Substitutions in a minibinder against UPF0122 protein DXB92_02580

A cysteine flanked by acidic and hydrophobic side chains marks the binding site on the target, UPF0122 protein DXB92_02580 from Ruminococcus. The binder is a helical protein of 86 residues that meets this site with its first two helices. All structures are computed, and changes in binding reflect how a model rates each variant's interface rather than any measurement.

Target sequence: MSKDLRFAMLLDCYGEFLTPHQYRLTELYYCADLSLSEIAEIVGITRQGVRDGIKRGEQILQEMEDKLQFAARFNALRENYSAIASTLQSIQTQTADQPQVQTACREAMEAVHHGLELL

Starting binder sequence: SLLELFEEFRPLRIEGYKLLDQNGGSPEARHRIRAIMDRIMAVRAESEEADPDDVERNEEFAAQVRELIELMREFIADMEELRRRQ

A model of the two together, with the target as the first chain:
Amino acid sequence: MSKDLRFAMLLDCYGEFLTPHQYRLTELYYCADLSLSEIAEIVGITRQGVRDGIKRGEQILQEMEDKLQFAARFNALRENYSAIASTLQSIQTQTADQPQVQTACREAMEAVHHGLELL
Amino acid sequence: SLLELFEEFRPLRIEGYKLLDQNGGSPEARHRIRAIMDRIMAVRAESEEADPDDVERNEEFAAQVRELIELMREFIADMEELRRRQ
Repeated sequence: MSKDLRFAMLLDCYGEFLTPHQYRLTELYYCADLSLSEIAEIVGITRQGVRDGIKRGEQILQEMEDKLQFAARFNALRENYSAIASTLQSIQTQTADQPQVQTACREAMEAVHHGLELL
Repeated sequence: SLLELFEEFRPLRIEGYKLLDQNGGSPEARHRIRAIMDRIMAVRAESEEADPDDVERNEEFAAQVRELIELMREFIADMEELRRRQ
């Protein structure tokens, strides 16, 4: 319940650097939102083994993010695009009777959507 | 109730992830179950912040959770079918 949702995003960025076992445990914990006991039952190992595997997965994910910052960069770009989109919508609302401004905002919005697709 | 719907969903996520593992966890299947999980978590978060007396809003949450239950049951059925063919 008080899980750091950041690790679900880090798993999306760097999950290929985990062993299949670490990936499975970390996915069940952060993406499926299961308890350690539930995961232990599913995987067929001890609760402590689940905790240790998740801890190791977290360490690898955090190490990769410390070096590469891909998740932080993607989030910053997404926030930037969202802010641009909000500004464009505000301009459109304020300039409904100016067709050339409306066209420019639509073209800019297409560029924003394209940029979001690349992330 | 909304609480009862969340409790109905809870075991489905366990079954869905078990079947995903048993079928080799294709990128398409993983994306599909992850999308369902992202949506249910968002509804849960929004419903916890909503006014409990706002009947219309809470019925909207319930409708979303019912849809997600159906989507997860469809996912489970599809994974069971795929497993039988292997």

Every substitution is in the binder and is made on the running best, initially the starting design.

Round 1. The substitutions are p.Arg10Tyr, p.Arg13Lys, p.Arg34Lys and p.Met41Ile. Arg10 forms a salt bridge with target Glu38, Arg13 lies against target Leu34, Arg34 pairs with target Asp12 and touches Cys31, and Met41 meets target Asp33. The variant ranks far lower. No reliable pose emerges, so the loss cannot be traced to any one change.

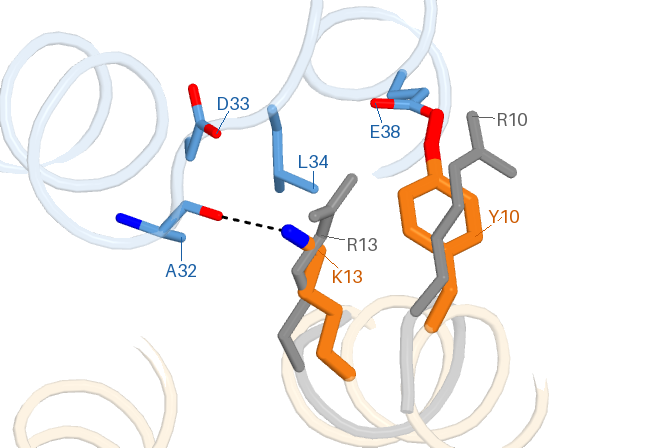
Substitutions p.Arg13Lys and p.Arg10Tyr near target Ala32, Asp33, Leu34 and Glu38, with old side chains gray, new ones orange and target residues blue. The close-ups each come from a single predicted structure, whose polar contacts are dashed; only those that persist from model to model count as bonds in the text.

Round 2. Here p.Arg10Tyr, p.Arg13His and p.Arg34Tyr replace the same arginines, while p.Lys18Leu alters a residue resting on target Ile42. The predicted effect is strongly negative. The model cannot place the binder with confidence; stripping positive charge from a face that meets an acidic site is a plausible cause.

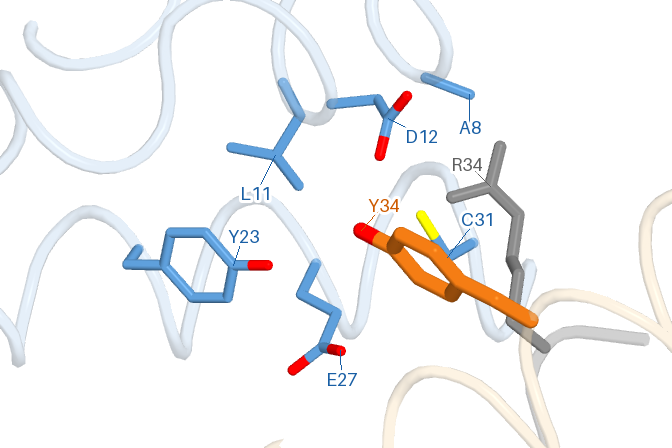
Substitution p.Arg34Tyr near target Asp12, Tyr23, Glu27 and Cys31.

Round 3. The single substitution p.Asp21Tyr replaces a first-helix residue that touches target Arg24 and forms a salt bridge with it. This is predicted to strengthen binding, and the variant becomes the running best. Tyr21 lies against target Arg24 and Leu28 and hydrogen-bonds to Glu27. The ring's broader packing and the hydroxyl's new partner apparently outweigh the lost ion pair.

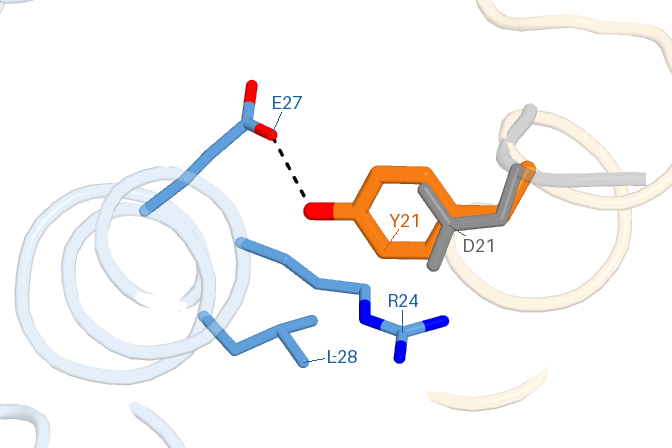
Substitution p.Asp21Tyr beside target Arg24, Glu27 and Leu28.

Round 4. On its own, p.Arg34Lys changes the second-helix residue that reaches target Asp12 and Cys31. The variant ranks lower. Lys34 keeps the Asp12 salt bridge but leaves Cys31, and binder Arg13 loses a salt bridge it makes with target Glu38 in the running best. Charge alone seems insufficient, perhaps because arginine's flat guanidinium group also provides packing surface.

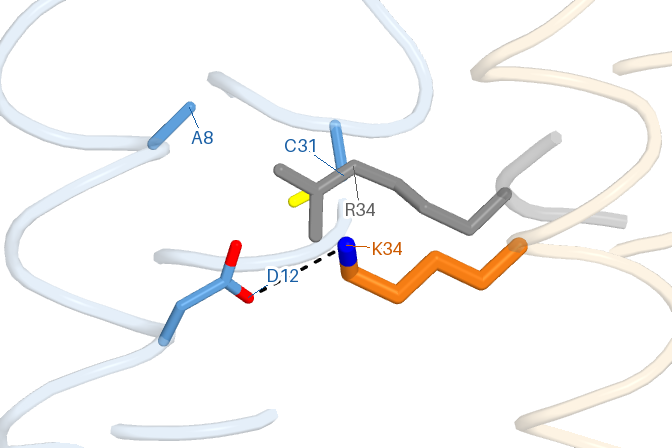
Substitution p.Arg34Lys near target Ala8, Asp12 and Cys31.

Round 5. This variant combines p.Ile14Leu, p.Tyr17Phe, p.Arg30Met and p.Arg34His. Ile14 touches target Leu34, Glu38 and Ile42; Tyr17 covers target Glu27, Leu28 and Ala32; Arg30 and Arg34 pair with target Glu27 and Asp12, respectively. The set is expected to hurt badly. Leu14 loses target Leu34, Phe17 loses target Glu27, and Met30 only grazes that glutamate. His34 hydrogen-bonds to Glu27 instead of reaching Asp12, and binder Arg10 parts from target Glu38. The lost salt bridges probably contribute.

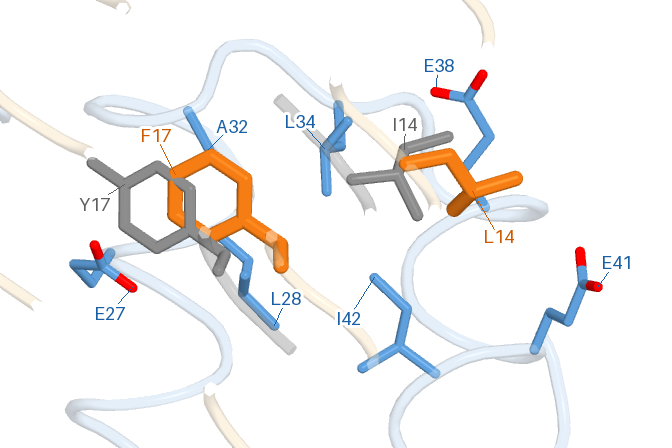
Substitutions p.Tyr17Phe and p.Ile14Leu near target Glu27, Leu28, Ala32, Leu34, Glu38 and Ile42.

Round 6. With p.Arg34Met, a neutral chain replaces the arginine that contacts target Asp12 and Cys31. Binding is predicted to weaken sharply. Met34 loses both partners and merely brushes target Glu27. Binder Tyr17 also slips off Glu27, although Lys18 gains a salt bridge with target Glu41. The milder loss with lysine suggests that positive charge is much of what position 34 supplies.

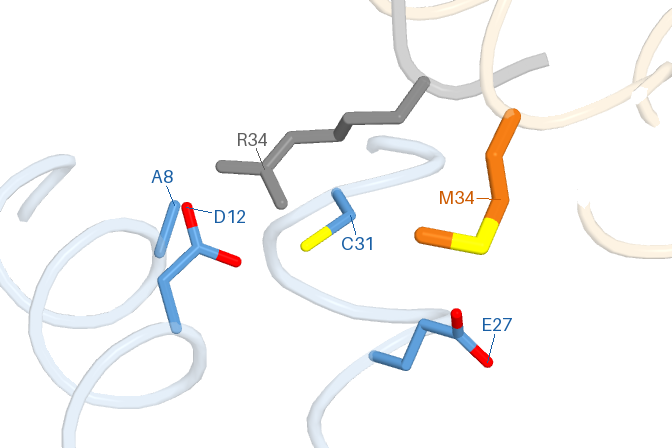
Substitution p.Arg34Met near target Asp12, Glu27 and Cys31.

Round 7. The substitution p.Arg30Tyr replaces a residue that lies along target Glu27 and pairs with its charge. The design ranks much lower. Tyr30 still touches Glu27 and hydrogen-bonds to target Tyr23; again binder Tyr17 leaves Glu27 and Lys18 pairs with target Glu41. A neutral hydrogen bond appears to be a poor exchange for this salt bridge.

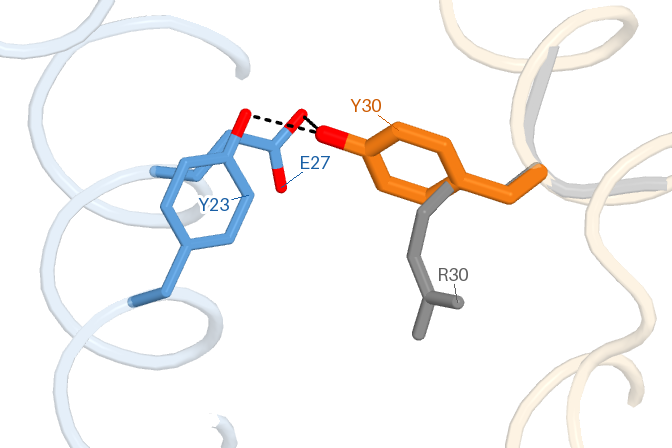
Substitution p.Arg30Tyr near target Tyr23 and Glu27, with the old binder overlaid on the new pose.

Round 8. The changes are p.Ile14Met, p.Tyr21Gln, p.Arg30Met and p.Met37Glu. Ile14 touches target Leu34, Glu38 and Ile42, Tyr21 spans target Arg24, Glu27 and Leu28, Arg30 pairs with target Glu27, and Met37 rests on target Ala32. A large negative effect is predicted. The pose is uncertain, though removing partners of Glu27 while adding an acid nearby could be responsible.

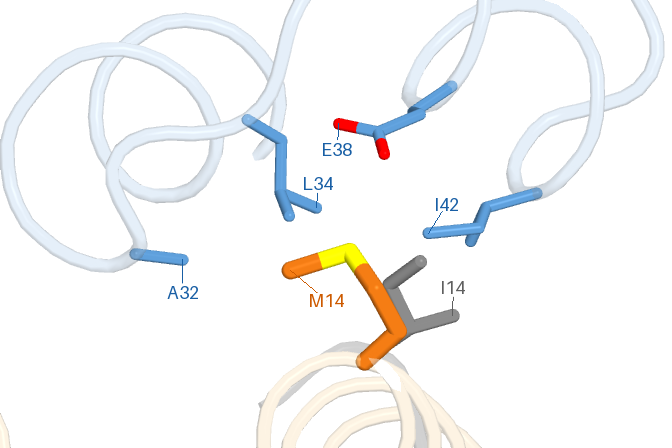
Substitution p.Ile14Met near target Ala32, Leu34, Glu38 and Ile42, overlaid on the earlier design's pose.

Round 9. Alone, p.Tyr21Lys replaces the ring that touches target Arg24 and Leu28 and hydrogen-bonds to Glu27. It is expected to hurt severely. No dependable pose remains. Since both aspartate and tyrosine support a pose here, repulsion between lysine and target Arg24 may compound the loss of ring packing.

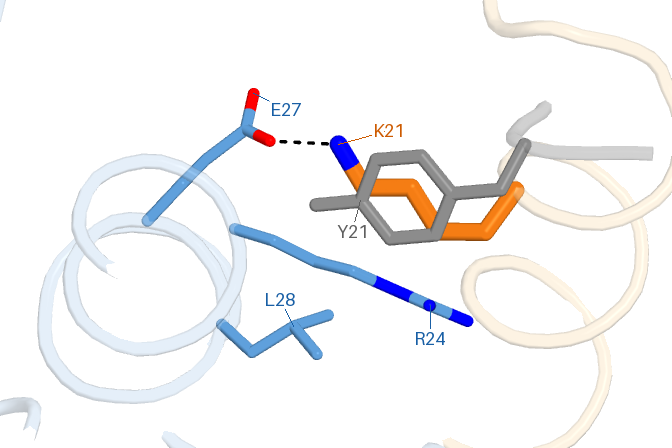
Substitution p.Tyr21Lys beside target Arg24, Glu27 and Leu28.

Round 10. The substitutions are p.Arg13Lys, p.Tyr17Trp, p.Lys18Ala and p.Ala62Glu. Arg13 contacts target Leu34, Glu38 and the Asp33 backbone; Tyr17 covers target Glu27, Leu28 and Ala32; Lys18 touches target Ile42; and Ala62, in the third helix, has no steady partner. The variant ranks higher, and all four pass into the running best.

Lys13 trades the Glu38 salt bridge for one with target Asp33, hydrogen-bonds to the Ala32 and Asp33 backbone, and stays against Leu34. Trp17 keeps the tyrosine's contacts and adds target Cys31. Ala18 still touches target Ile42, while Glu62 has no lasting contact. Binder Arg34 also gains a hydrogen bond to target Tyr23 and a salt bridge and packing with Glu27. A larger ring and a better-held target loop may both help, but no single substitution can be credited.

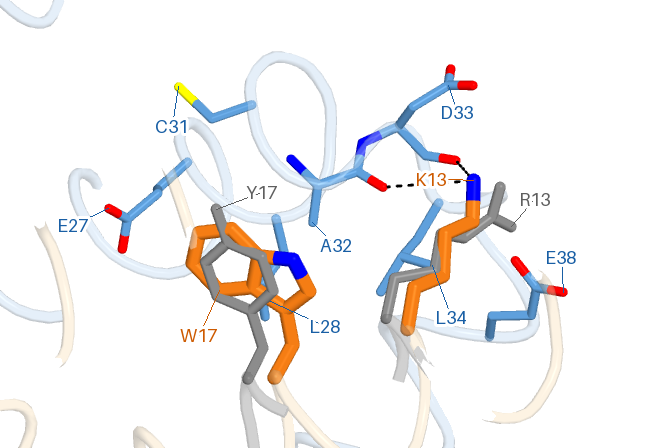
Substitutions p.Tyr17Trp and p.Arg13Lys near target Glu27, Leu28, Cys31, Ala32, Asp33, Leu34 and Glu38.

Round 11. This set comprises p.Ile14Val, p.Ala18Val, p.Tyr21Arg and p.Arg34Ile. Ile14 now touches target Glu38 and Ala18 target Ile42; Tyr21 lies on target Arg24 and Leu28, and Arg34 links target Asp12, Tyr23, Glu27 and Cys31. The predicted effect is heavily negative. The binder's placement is unresolved, but a cation at position 21 and a neutral residue at 34 echo rounds 9 and 6.

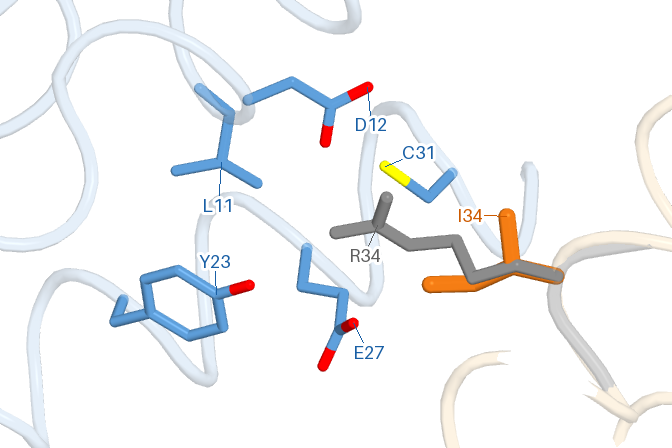
Substitution p.Arg34Ile near target Asp12, Tyr23, Glu27 and Cys31, overlaid on the earlier design's pose.

Round 12. Next come p.Arg10Ile, p.Tyr21Phe, p.Arg34Met and p.Met41Gln. Arg10 pairs with target Glu38, Tyr21 and Arg34 both engage target Glu27, and Met41 now touches target Leu5. The variant ranks far lower. No pose can be trusted, and because p.Arg34Met is already costly alone, the value of the tyrosine hydroxyl remains open.

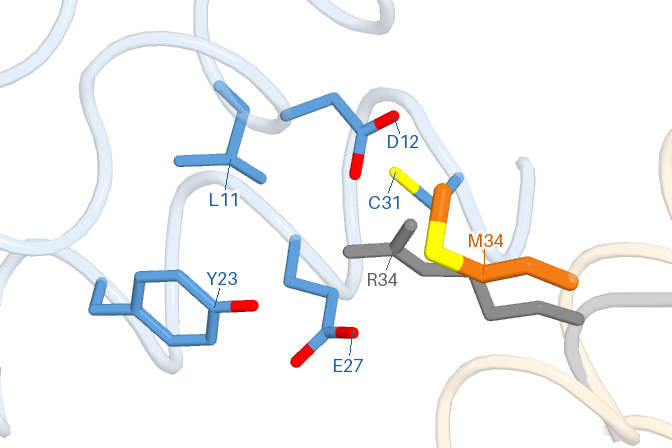
Substitution p.Arg34Met near target Leu11, Asp12, Tyr23, Glu27 and Cys31.

Round 13. Together, p.Ala18Val, p.Tyr21Glu, p.Arg34Ser and p.Met37Gln alter residues that contact target Ile42, Arg24, Asp12 and Ala32, respectively. They are predicted to weaken binding greatly. The model finds no settled arrangement. Serine is probably too short to replace the arginine's contacts, and Glu21 may be repelled by target Glu27.

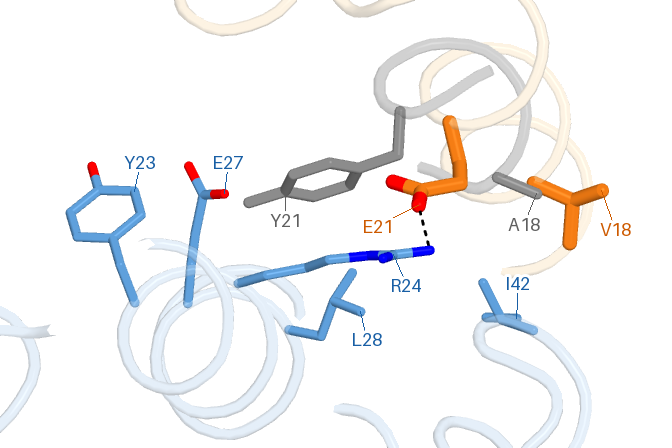
Substitutions p.Tyr21Glu and p.Ala18Val near target Arg24, Glu27, Leu28 and Ile42.

Round 14. The variant carries p.Arg10Asn, p.Lys13Arg, p.Arg34Gln and p.Met37Arg. Arg10 pairs with target Glu38, Lys13 with target Asp33, and Arg34 with target Asp12 and Glu27, while Met37 touches target Ala32. The combination is expected to hurt a great deal. Its pose is unreliable, which suggests that a new charge at position 37 cannot replace those removed elsewhere.

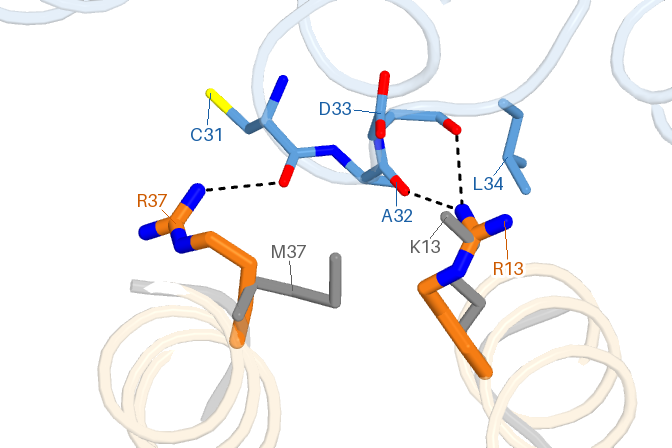
Substitutions p.Lys13Arg and p.Met37Arg near target Cys31, Ala32, Asp33 and Leu34.

Round 15. The first helix receives p.Lys13Phe, p.Ile14Met, p.Trp17Phe and p.Ala18Leu. Lys13 holds the target loop at Asp33, Ile14 touches target Glu38, Trp17 covers target Glu27, Leu28, Cys31 and Ala32, and Ala18 meets target Ile42. The ranking falls steeply. Without a credible pose the cause is unclear, although phenylalanine can supply neither the lysine's polar bonds nor the tryptophan's full surface.

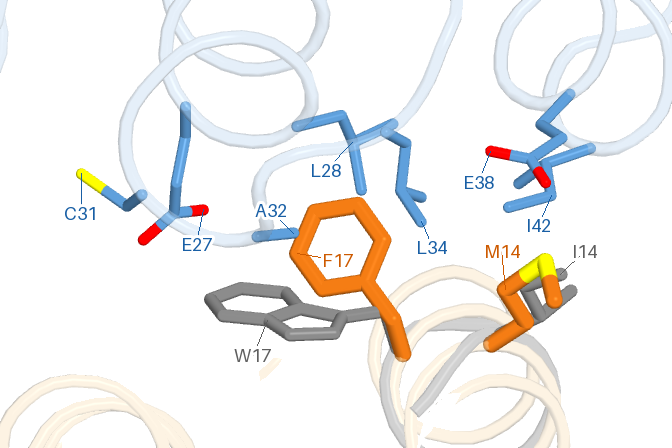
Substitutions p.Trp17Phe and p.Ile14Met near target Leu28, Cys31, Ala32, Leu34 and Glu38, overlaid on the earlier design's pose.

Round 16. The substitutions p.Lys13Arg, p.Trp17Tyr, p.Ala18Lys and p.Tyr21Asp restore the starting residues at positions whose partners include target Asp33, Cys31, Ile42 and Leu28, respectively. The predicted effect is large and negative. Arg13 turns from target Asp33 to Glu38, Tyr17 misses target Cys31, Lys18 stays on target Ile42, and Asp21 pairs with target Arg24 but loses Glu27 and Leu28. Binder Arg34 loses its hydrogen bond to target Tyr23, and neither it nor Arg30 lies against target Glu27 any longer. Ile14 and Met41 regain their starting contacts with target Leu34 and Asp33. Since Glu62 remains, the earlier gains seem to depend on the first-helix changes.

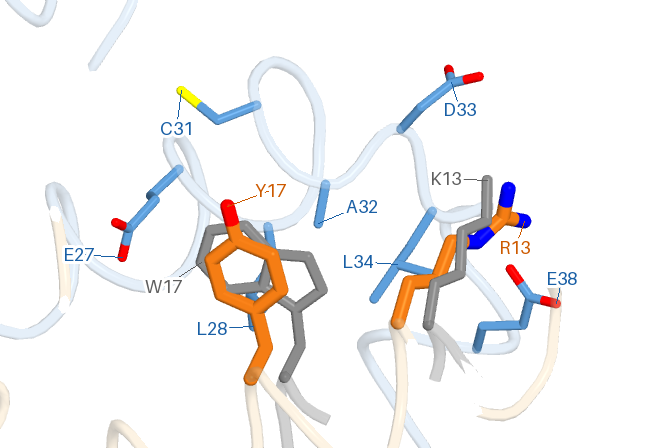
Substitutions p.Trp17Tyr and p.Lys13Arg near target Glu27, Leu28, Cys31, Ala32, Asp33, Leu34 and Glu38.

Round 17. Here the changes are p.Lys13Pro, p.Ala18Pro, p.Arg30Trp and p.Arg34Gln. Lys13 contacts the target loop, Ala18 touches target Ile42, and both arginines pair with target Glu27. Predicted binding is far weaker. No convincing pose forms; the prolines probably disrupt the first helix while the second loses its salt bridges.

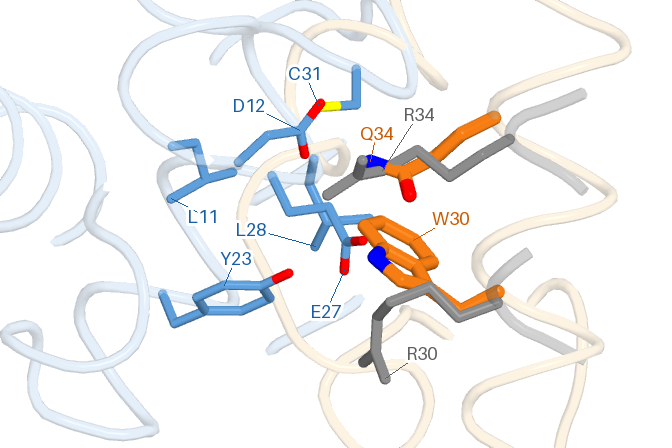
Substitutions p.Arg34Gln and p.Arg30Trp near target Asp12, Tyr23, Glu27 and Cys31, overlaid on the earlier design's pose.

Round 18. The substitution p.Ile40Phe changes a second-helix residue with no steady target contact. The ranking is essentially unchanged, and the running best stands. Phe40 likewise stays clear of the target, which probably explains the neutral result. Binder Lys13 loses its hydrogen bond to the target Ala32 backbone at no evident cost.

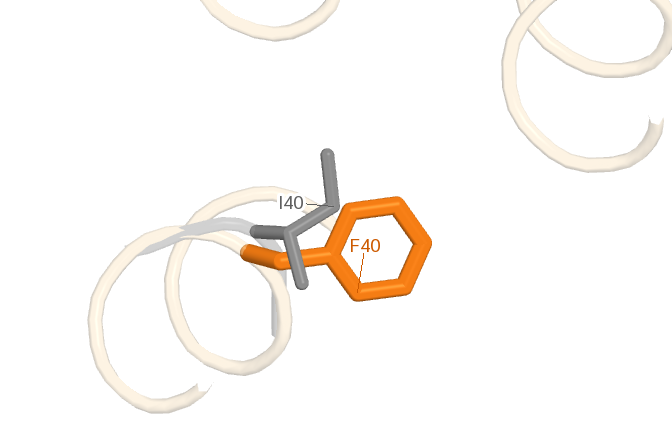
Substitution p.Ile40Phe, with no target residue close enough to be drawn.

The best design overall is that of round 10, carrying p.Arg13Lys, p.Tyr17Trp, p.Lys18Ala, p.Asp21Tyr and p.Ala62Glu. It ranks far higher than the start, and its interface is predicted with confidence.

Final binder sequence: SLLELFEEFRPLKIEGWALLYQNGGSPEARHRIRAIMDRIMAVRAESEEADPDDVERNEEFEAQVRELIELMREFIADMEELRRRQ

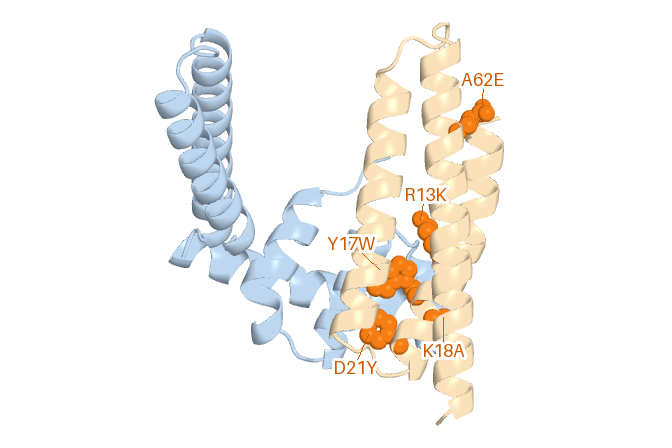
The final complex, with the target pale blue, the binder pale orange and side chains that differ from the start shown as orange spheres.

The predictions favor a binder that combines positive charges with aromatic packing around target Glu27. Single substitutions support arginine at binder position 34, reaching target Asp12, Tyr23, Glu27 and Cys31; arginine at 30, paired with Glu27; and tyrosine at 21, lying on target Arg24 and Leu28. Trp17 over target Leu28, Cys31 and Ala32, Lys13 at the target Asp33 loop, and a small Ala18 against target Ile42 are favored only as a group. Binder Arg10 and Ile14 meet target Glu38, and Met37 and Met41 touch target Ala32 and Leu5, though none is tested alone. The predictions argue against neutral residues at binder positions 30 and 34, even lysine at 34, a positive charge at 21 and, on general grounds, proline within the contacting helices.